Designing an antibody Fv against an ACT domain-containing protein

The target was an ACT domain-containing protein from Spirosomataceae, possibly a single domain of it. Its site comprised a helical surface and neighbouring strands and loops. None of these binders was made or assayed; structures and outcomes alike are predictions.

Target sequence: MYEQPQPDLPTLPSWQTVFQITGFDRLNFVGDVTNAIPQDEHCRILNLSFEADGVRAFGHLTVQTNDQQHFLLITRRLQSVKGLVSITQIN

Starting Fv: VH: QVQLQQSGAELVRPGTSVKVSCKASGYSSTSSPIQWIKQRPGQGLEWIGVIDIDSGITDYNANFKGKATLTADKSSSIVYMQLSSLTSDDSAVYFCARGIMTPNTAKYYWGQGTTLTVSS VL: DVVMTQTPLSLPVSLGDQASISCSSSQSLLHTNGDNMLHWYLQKPGQSPKLLIYKASTRASGVPDRFSGSGSGTYFTLKISRVEAEDLGVYFCSQQLQLPLTFGGGTKLEIK

Modelled complex:
């Protein structure tokens, strides 16, 4: 097993994921979806597109994460949003 | 030279709590979350949970909710795991681990382990 | 939760033998990007686990080429072409497709 003593790079490889999300159209559902993504340098929302019809809210969320472990944390937080009906990674 | 240095072995009585630490050093400016894994003799590896040092966000295996609490001190790069209401079933070696898994690379580092013995 | 089943639990060998270890999962480990999120670790006595193979078939840095991984979806195999004394220990497969992270029960590679 081997460690690599390398200098930091200006950018790190990233992980882009598109989620298809459906939930109940309730107060703050989309807000809670966005709040599941941490406000830091490891995770970024690249695109957010949601529609609501008075009963359901549905759309797509694209996030960029630095590694698989941050991706897993975000996925877990999204799955725990109140009112969530379904979430599917489509890319 | 990435290192995860864990606190020393613990011998404690049932019903008490213990707090073990894991200090990360030698990583680049970008950090990855710290995992905690339990290994009892003859029972393999069991994932306890994960904590992101920078945000404080955690997730736990359902089997460890109420048993384990993960916290972090961002300024020192130390994470802590507190185990409560200890029983003999909690006697194990506990590892912290940290990895980077991207499309192009994988690097994964484990601490040396902290042995916890719960005995009356 | 993804259940990982690893066989055999014990694998006695003579030095120089080929060894083969299998790992299966209760659901596909294939990520939508085409990667199988299945990893192999070796834990030598008294040590922490070390990464051997990641994404089913890619050797970690410094791992000898006598180690190879294969498989996709729900069934994976680790092979050692000629076992050396330094290869003895317990091998674990692990999935990192979803939380909770889960591990196979381990395979102890030992001298007959």
């Amino acid at each position: 097993m081997y460690e690599q003593p390398q200098p930091d790079l200006p950018t790190l490889p990233s992980w882009q994921t598109v989620f298809q999300i459906t939930g109940f159209d309730r107060l703050n559902f989309v807000g809670d979806v966005t709040n599941a993504i941490p406000q830091d340098e490891h995770c970024r929302i690249l695109n957010l597109s949601f529609e609501a019809d008075g009963v359901r809210a549905f759309g797509h969320l694209t996030v960029q994460t630095n590694d698989q472990q941050h991706f897993l944390l975000i996925t877990r937080r999204l799955q725990s949003v109140k009112g969530l009906v379904s979430i599917t990674q489509i890319n | 030279q990435v290192q995860l240095q864990q606190s020393g072995a613990e011998l404690v009585r049932p019903g008490t709590s213990v707090k073990v630490s894991c200090k990360a050093s030698g990583y680049s400016s970008t950090s990855s979350p710290i995992q905690w894994i339990k290994q009892r003799p003859g029972q393999g590896l069991e994932w306890i949970g994960v904590i992101d040092i920078d945000s404080g966000i955690t997730d736990y295996n359902a089997n460890f909710k109420g048993k384990a609490t993960l916290t972090a001190d961002k300024s020192s790069s130390i994470v802590y795991m507190q185990l409560s209401s200890l029983t003999s079933d909690d006697s194990a070696v506990y590892f912290c681990a940290r990895g980077i898994m991207t499309p192009n690379t994988a690097k994964y580092y484990w601490g040396q382990g902290t042995t916890l013995t719960v005995s009356s | 939760d993804v259940v990982m089943t690893q066989t055999p639990l014990s694998l006695p060998v003579s030095l120089g033998d080929q060894a083969s270890i299998s790992c299966s999962s209760s659901q596909s480990l294939l990520h939508t990007n085409g990667d199988n999120m299945l990893h192999w670790y070796l834990q030598k006595p008294g040590q922490s686990p070390k990464l051997l193979i990641y994404k089913a078939s890619t050797r970690a840095s410094g791992v000898p080429d006598r180690f190879s991984g294969s498989g996709s979806g729900t069934y994976f195999t680790l092979k050692i072409s000629r076992v050396e004394a330094e290869d003895l220990g317990v091998y674990f497969c692990s999935q990192q497709l979803q939380l909770p992270l889960t591990f196979g029960g381990g395979t102890k590679l030992e001298i007959k």

Binder residues carry H: for the heavy chain or L: for the light chain, and target residues have no prefix. Numbering is sequential along each chain. Every variant was built on and compared with the template, the best design up to that point.

At the start, CDR-H1 and CDR-H2 lay against the target helix around L73, with CDR-H2 extending to the loop at P38 and H42. CDR-H3 and CDR-L3 met at Q68, and CDR-L1 reached Q89 and N91.

The first variant, H:P33S, ranked worse. The CDR-H1 proline had rested against Q69, H70 and L73, whereas the serine variant could not be placed reliably. A small polar side chain was probably a poor cover for this partly nonpolar patch.

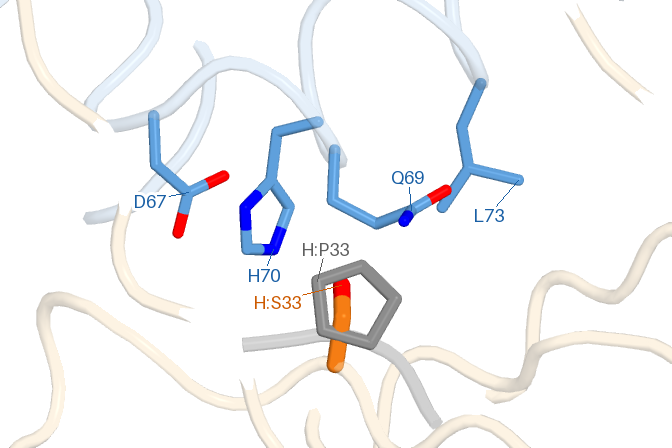
H:P33S beside Q69, H70 and L73, with the old side chain in gray, the new one in orange and target residues in blue. The close-ups each come from a single predicted structure, whose polar contacts are dashed; a bond that most other predictions lack is treated as absent in the text.

H:S28A/D52N/D54E/D59L was predicted to bind more weakly. H:S28 had lacked a stable contact, but H:D52 had hydrogen-bonded to H70, H:D54 to H42, and H:D59 had formed a salt bridge with R76. Losing that bridge may have outweighed any relief of repulsion between H:D52 and D40, although the variant's pose was uncertain and no single change could be blamed.

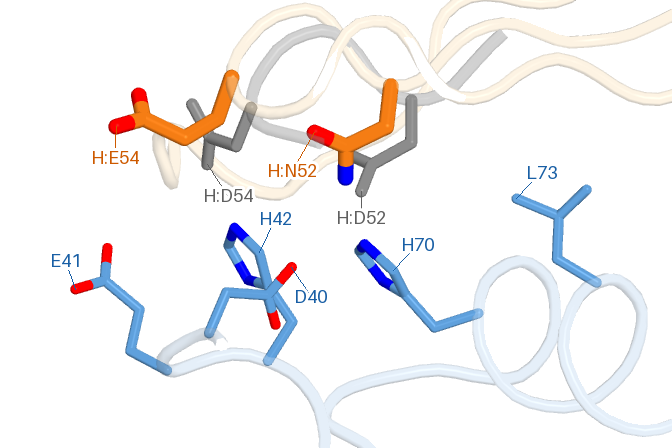
H:D52N/D54E near D40, H42 and H70, overlaid on the template's pose.

H:I57P left predicted binding about the same and was not kept. Proline lay against P38 and R77 just as isoleucine had, suggesting that either hydrocarbon shape could serve at this CDR-H2 position.

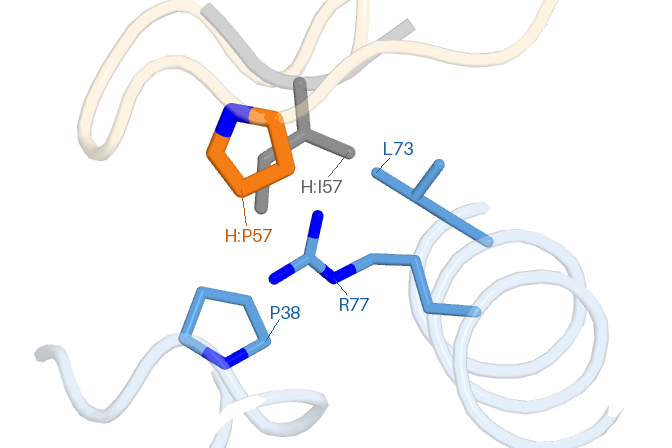
H:I57P with P38, L73 and R77.

L:L101N gave a poorer predicted binder. The CDR-L3 leucine had only grazed L72, and no dependable pose emerged with asparagine. So light a contact explained little; perhaps the leucine also supported the Fv's own packing.

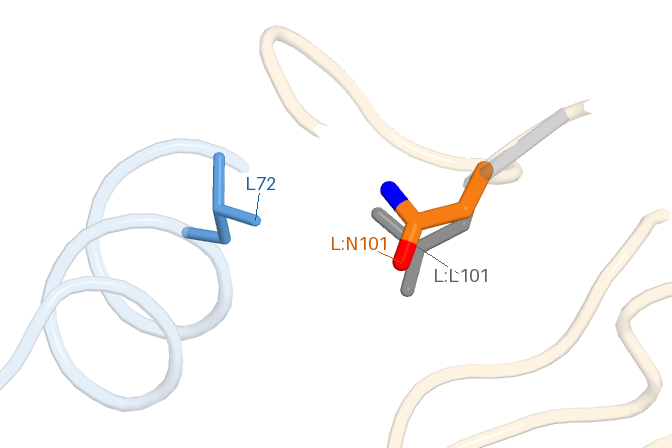
L:L101N near L72, overlaid on the template's pose.

With H:S29G, the Fv was predicted to bind worse. The serine had made no consistent target contact, and the variant's placement was uncertain, so the contacts offered no explanation. Glycine may have made CDR-H1 too flexible.

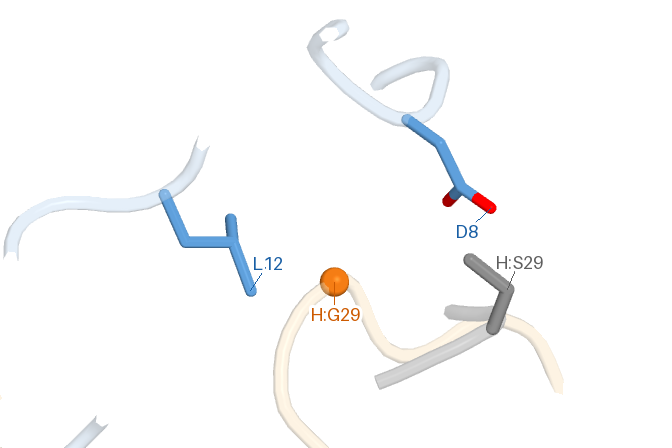
H:S29G with D8 and L12, overlaid on the template's pose.

L:T32F was predicted to bind more tightly and became the template. In CDR-L1, threonine had hydrogen-bonded to Q89 and the backbone of N91, while phenylalanine settled against Q16, T17, F71, Q89 and N91. The pose shifted, adding hydrogen bonds from the H:S29 backbone to N66, and from L:H31 and the L:L97 backbone to Q68. Covering a broad surface was probably worth more than the threonine's hydrogen bonds, for which water competes.

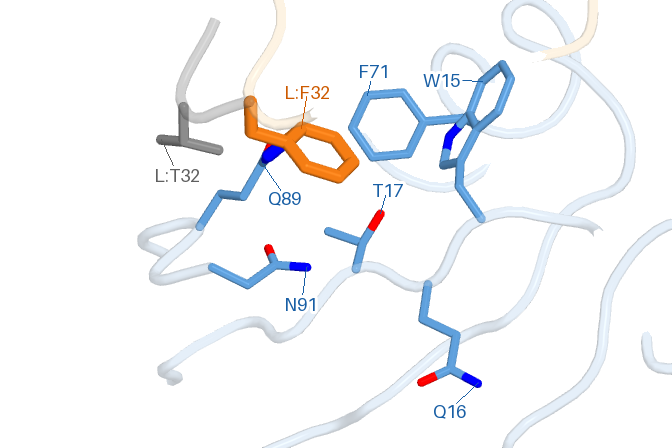
L:T32F among Q16, T17, F71, Q89 and N91.

L:F32I ranked about level, so phenylalanine stayed. Isoleucine held on to Q89 and N91 and added I90, but gave up Q16, T17 and F71. Elsewhere, H:I100 reached L12, H:I57 left L73, and the new hydrogen bonds to Q68 disappeared. Nonpolar bulk seemed to matter more here than an aromatic ring.

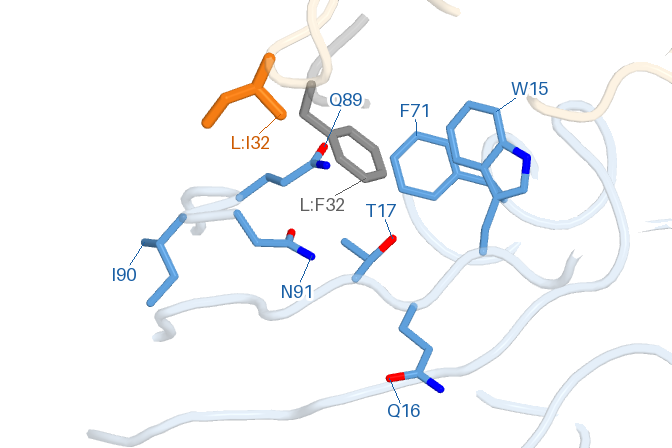
L:F32I with F71, Q89, I90 and N91.

L:H31D was a better predicted binder and was carried forward. Histidine had touched W15 and hydrogen-bonded to Q68, yet aspartate found no lasting partner. The pose moved again, bringing L:F32 against I90 and removing the backbone hydrogen bonds from H:S29 to N66 and L:L97 to Q68. These contacts did not account for the gain, though the new pose may have contributed.

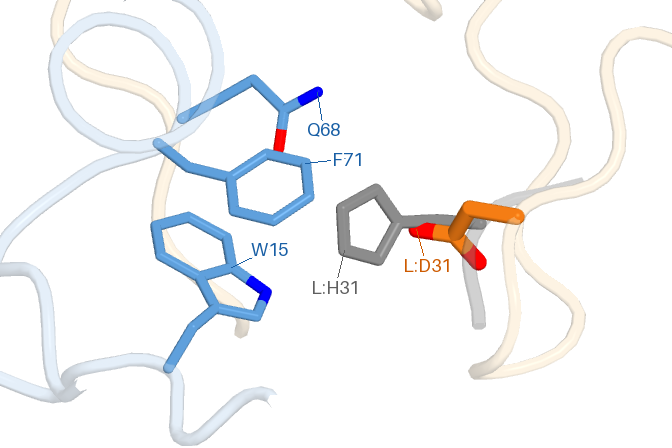
L:H31D with W15, Q68 and F71.

L:L99I ranked worse. Both isomers lay against L72 and R76, and isoleucine even added a backbone hydrogen bond to R76. The contacts left the loss unexplained, but branching closer to the backbone may have suited CDR-L3 less well.

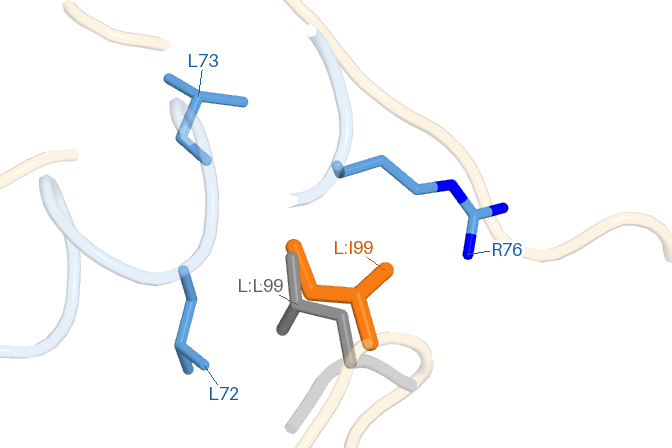
L:L99I beside L72, L73 and R76.

L:Q96R was predicted to bind far more weakly. The glutamine's backbone had hydrogen-bonded to Q68, and with arginine the complex had no reliable arrangement. A longer, charged side chain was probably hard to accommodate so close to the helix.

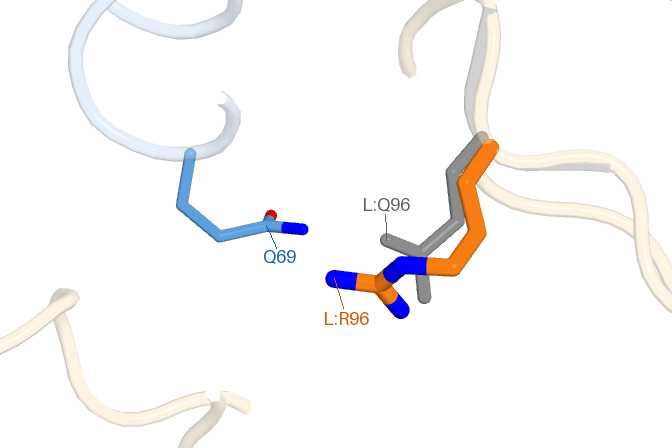
L:Q96R near Q69, overlaid on the template's pose.

H:I100M made little difference to predicted binding and was not retained. The CDR-H3 isoleucine had no persistent contact in this template, and methionine only brushed D67, an acidic residue with little to offer a nonpolar side chain.

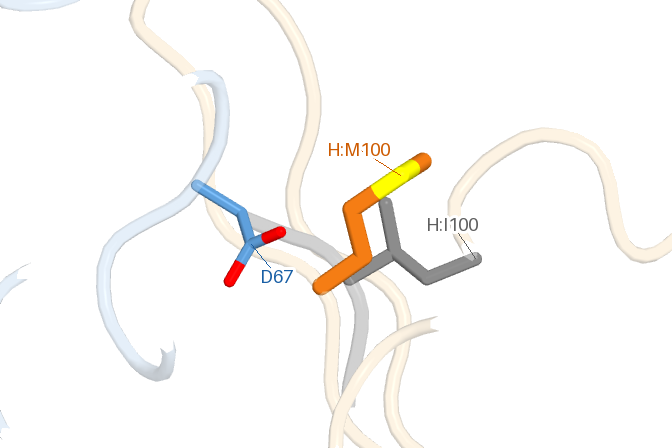
H:I100M beside D67.

H:I57Y also ranked about the same, leaving the template unchanged. Tyrosine preserved the contacts with P38 and R77, reached L73 and hydrogen-bonded to the backbone of N35. Loss of the bond between H:D52 and H70 may have offset these additions.

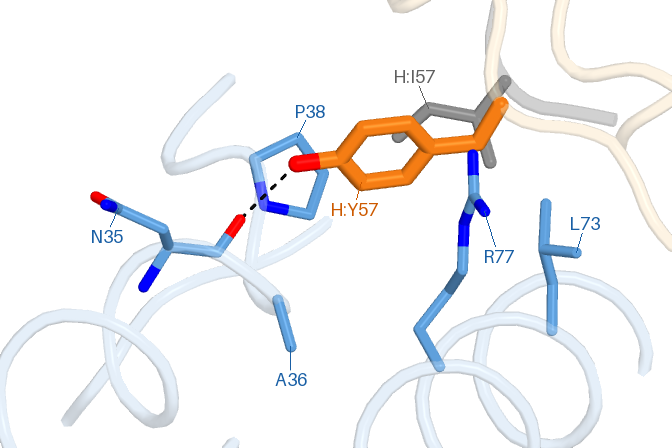
H:I57Y with N35, P38, L73 and R77.

H:I57Q was a comparable predicted binder and was not adopted either. Glutamine still met P38 and R77 and added a hydrogen bond to the backbone of A36, while H:S55 came against P38. With such different side chains faring alike, this position appeared permissive.

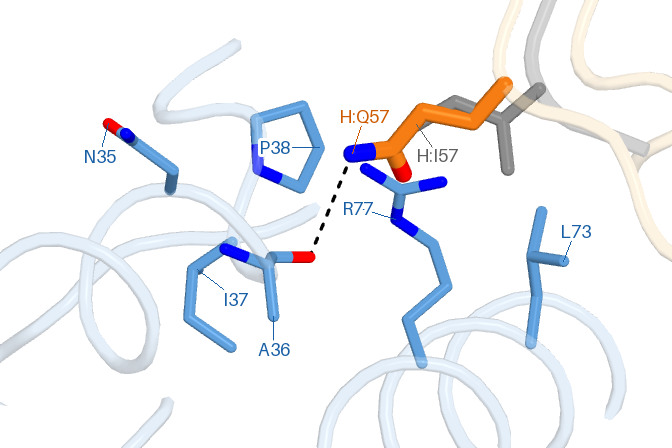
H:I57Q with A36, P38 and R77.

The combination H:P33R/H:I57V/L:N33A/L:L99V ranked far worse, and its pose could not be established. L:N33 had lacked a regular partner, but H:P33 had covered Q69, H70 and L73, H:I57 had met P38 and R77, and L:L99 had covered L72 and R76. Crowding by arginine or the shorter reach of L:V99 could have spoiled the fit to the helix, but neither was tried alone.

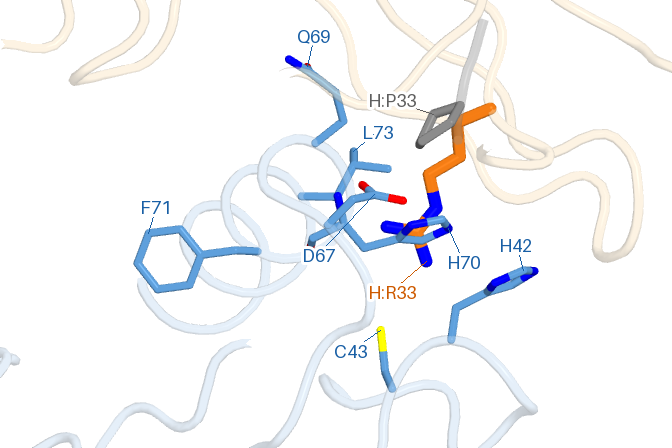
H:P33R near Q69, H70 and L73, overlaid on the template's pose.

H:S28T/P33L/I57Y/T102S was predicted to bind better and became the template. H:T28, like the serine before it, had no stable contact. H:L33 covered Q69, H70 and L73 as proline had, and H:Y57 exchanged P38 for L73 while keeping R77. H:S102 rested on P13, where threonine had only skimmed P13 and W15.

Elsewhere, H:I100 came against D67 and the H:M101 backbone hydrogen-bonded to it, while H:D52 lost its bond to H70 and H:D54 let go of H42. Closer seating of CDR-H3 and nonpolar cover over L73 may have helped, but the credit belonged to the set as a whole.

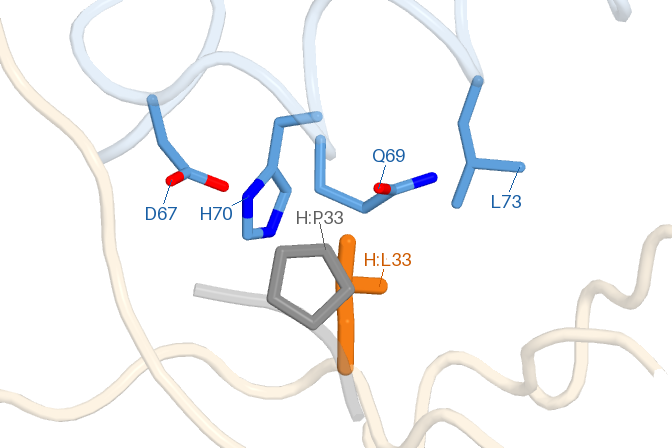
H:P33L with D67, Q69, H70 and L73.

L:F32W/L97Y/L99I/L101F was a far poorer predicted binder. L:W32 kept Q89 but traded N91 for W15 and F71. L:Y97 grazed only L72, where leucine had also grazed Q68. L:I99 moved from L72 to L73 and lost the backbone hydrogen bond to R76 present in this template. L:F101 pressed against Q69 and L72, which leucine had scarcely reached. H:Y108 also gained a hydrogen bond to Q69, while L:Q96 lost its packing against Q68. The larger rings may have overfilled the interface, though L:L99I had already ranked worse alone and the contributions could not be separated.

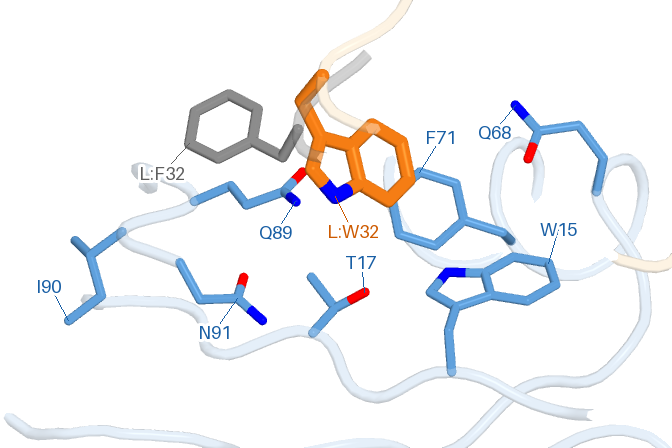
L:F32W with W15, F71, Q89 and N91.

L:Q96N was predicted to bind more tightly and was kept. Asparagine retained both the packing against Q68 and the backbone hydrogen bond to it, but dropped glutamine's bond to Q69. Losing a bond did not itself explain the gain. Taken with the arginine result, it suggested a confined space better suited to a shorter, neutral side chain.

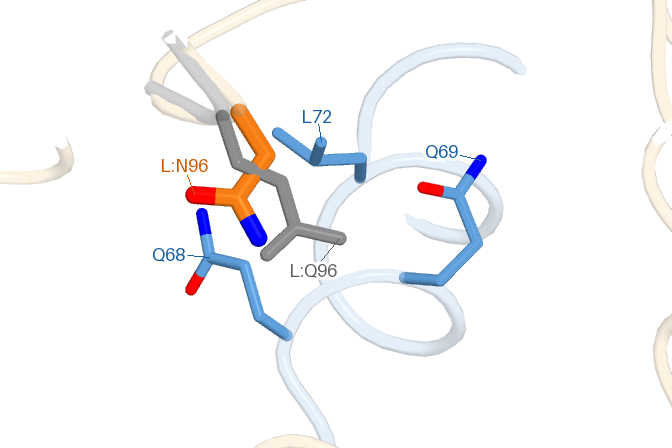
L:Q96N beside Q68, Q69 and L72.

That variant was the best design overall, carrying H:S28T/P33L/I57Y/T102S and L:H31D/T32F/Q96N. It ranked far better than the start, and its interface was predicted with confidence.

Final Fv: VH: QVQLQQSGAELVRPGTSVKVSCKASGYTSTSSLIQWIKQRPGQGLEWIGVIDIDSGYTDYNANFKGKATLTADKSSSIVYMQLSSLTSDDSAVYFCARGIMSPNTAKYYWGQGTTLTVSS VL: DVVMTQTPLSLPVSLGDQASISCSSSQSLLDFNGDNMLHWYLQKPGQSPKLLIYKASTRASGVPDRFSGSGSGTYFTLKISRVEAEDLGVYFCSQNLQLPLTFGGGTKLEIK

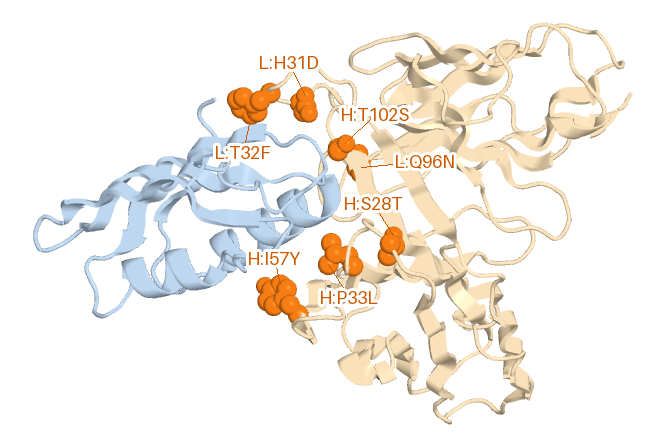
The whole final complex, with the target in pale blue, the binder in pale orange and side chains that differ from the start as orange spheres.

For this target, the predictions favored nonpolar cover along the helix, with leucine at H:33 over Q69, H70 and L73 and leucine at L:99 over L72 and R76. An acidic H:D59 remained paired with R76, although its contribution was never isolated. Around Q68, they favored a short amide at L:96, alongside packing from L:M37 and backbone hydrogen bonds from H:M101. Neighbouring CDR-H3 residues covered L12, P13 and W15. Near Q89 and N91, the preference was for phenylalanine or isoleucine at L:32, with aspartate over histidine at L:31, while H:57 accepted varied chemistry.

The predictions disfavored serine at H:33, glycine at H:29, asparagine at L:101, isoleucine at L:99 and especially arginine at L:96. The combinations that included arginine at H:33 or several larger light-chain rings also ranked far worse. Extra hydrogen bonds alone were a poor guide to predicted binding.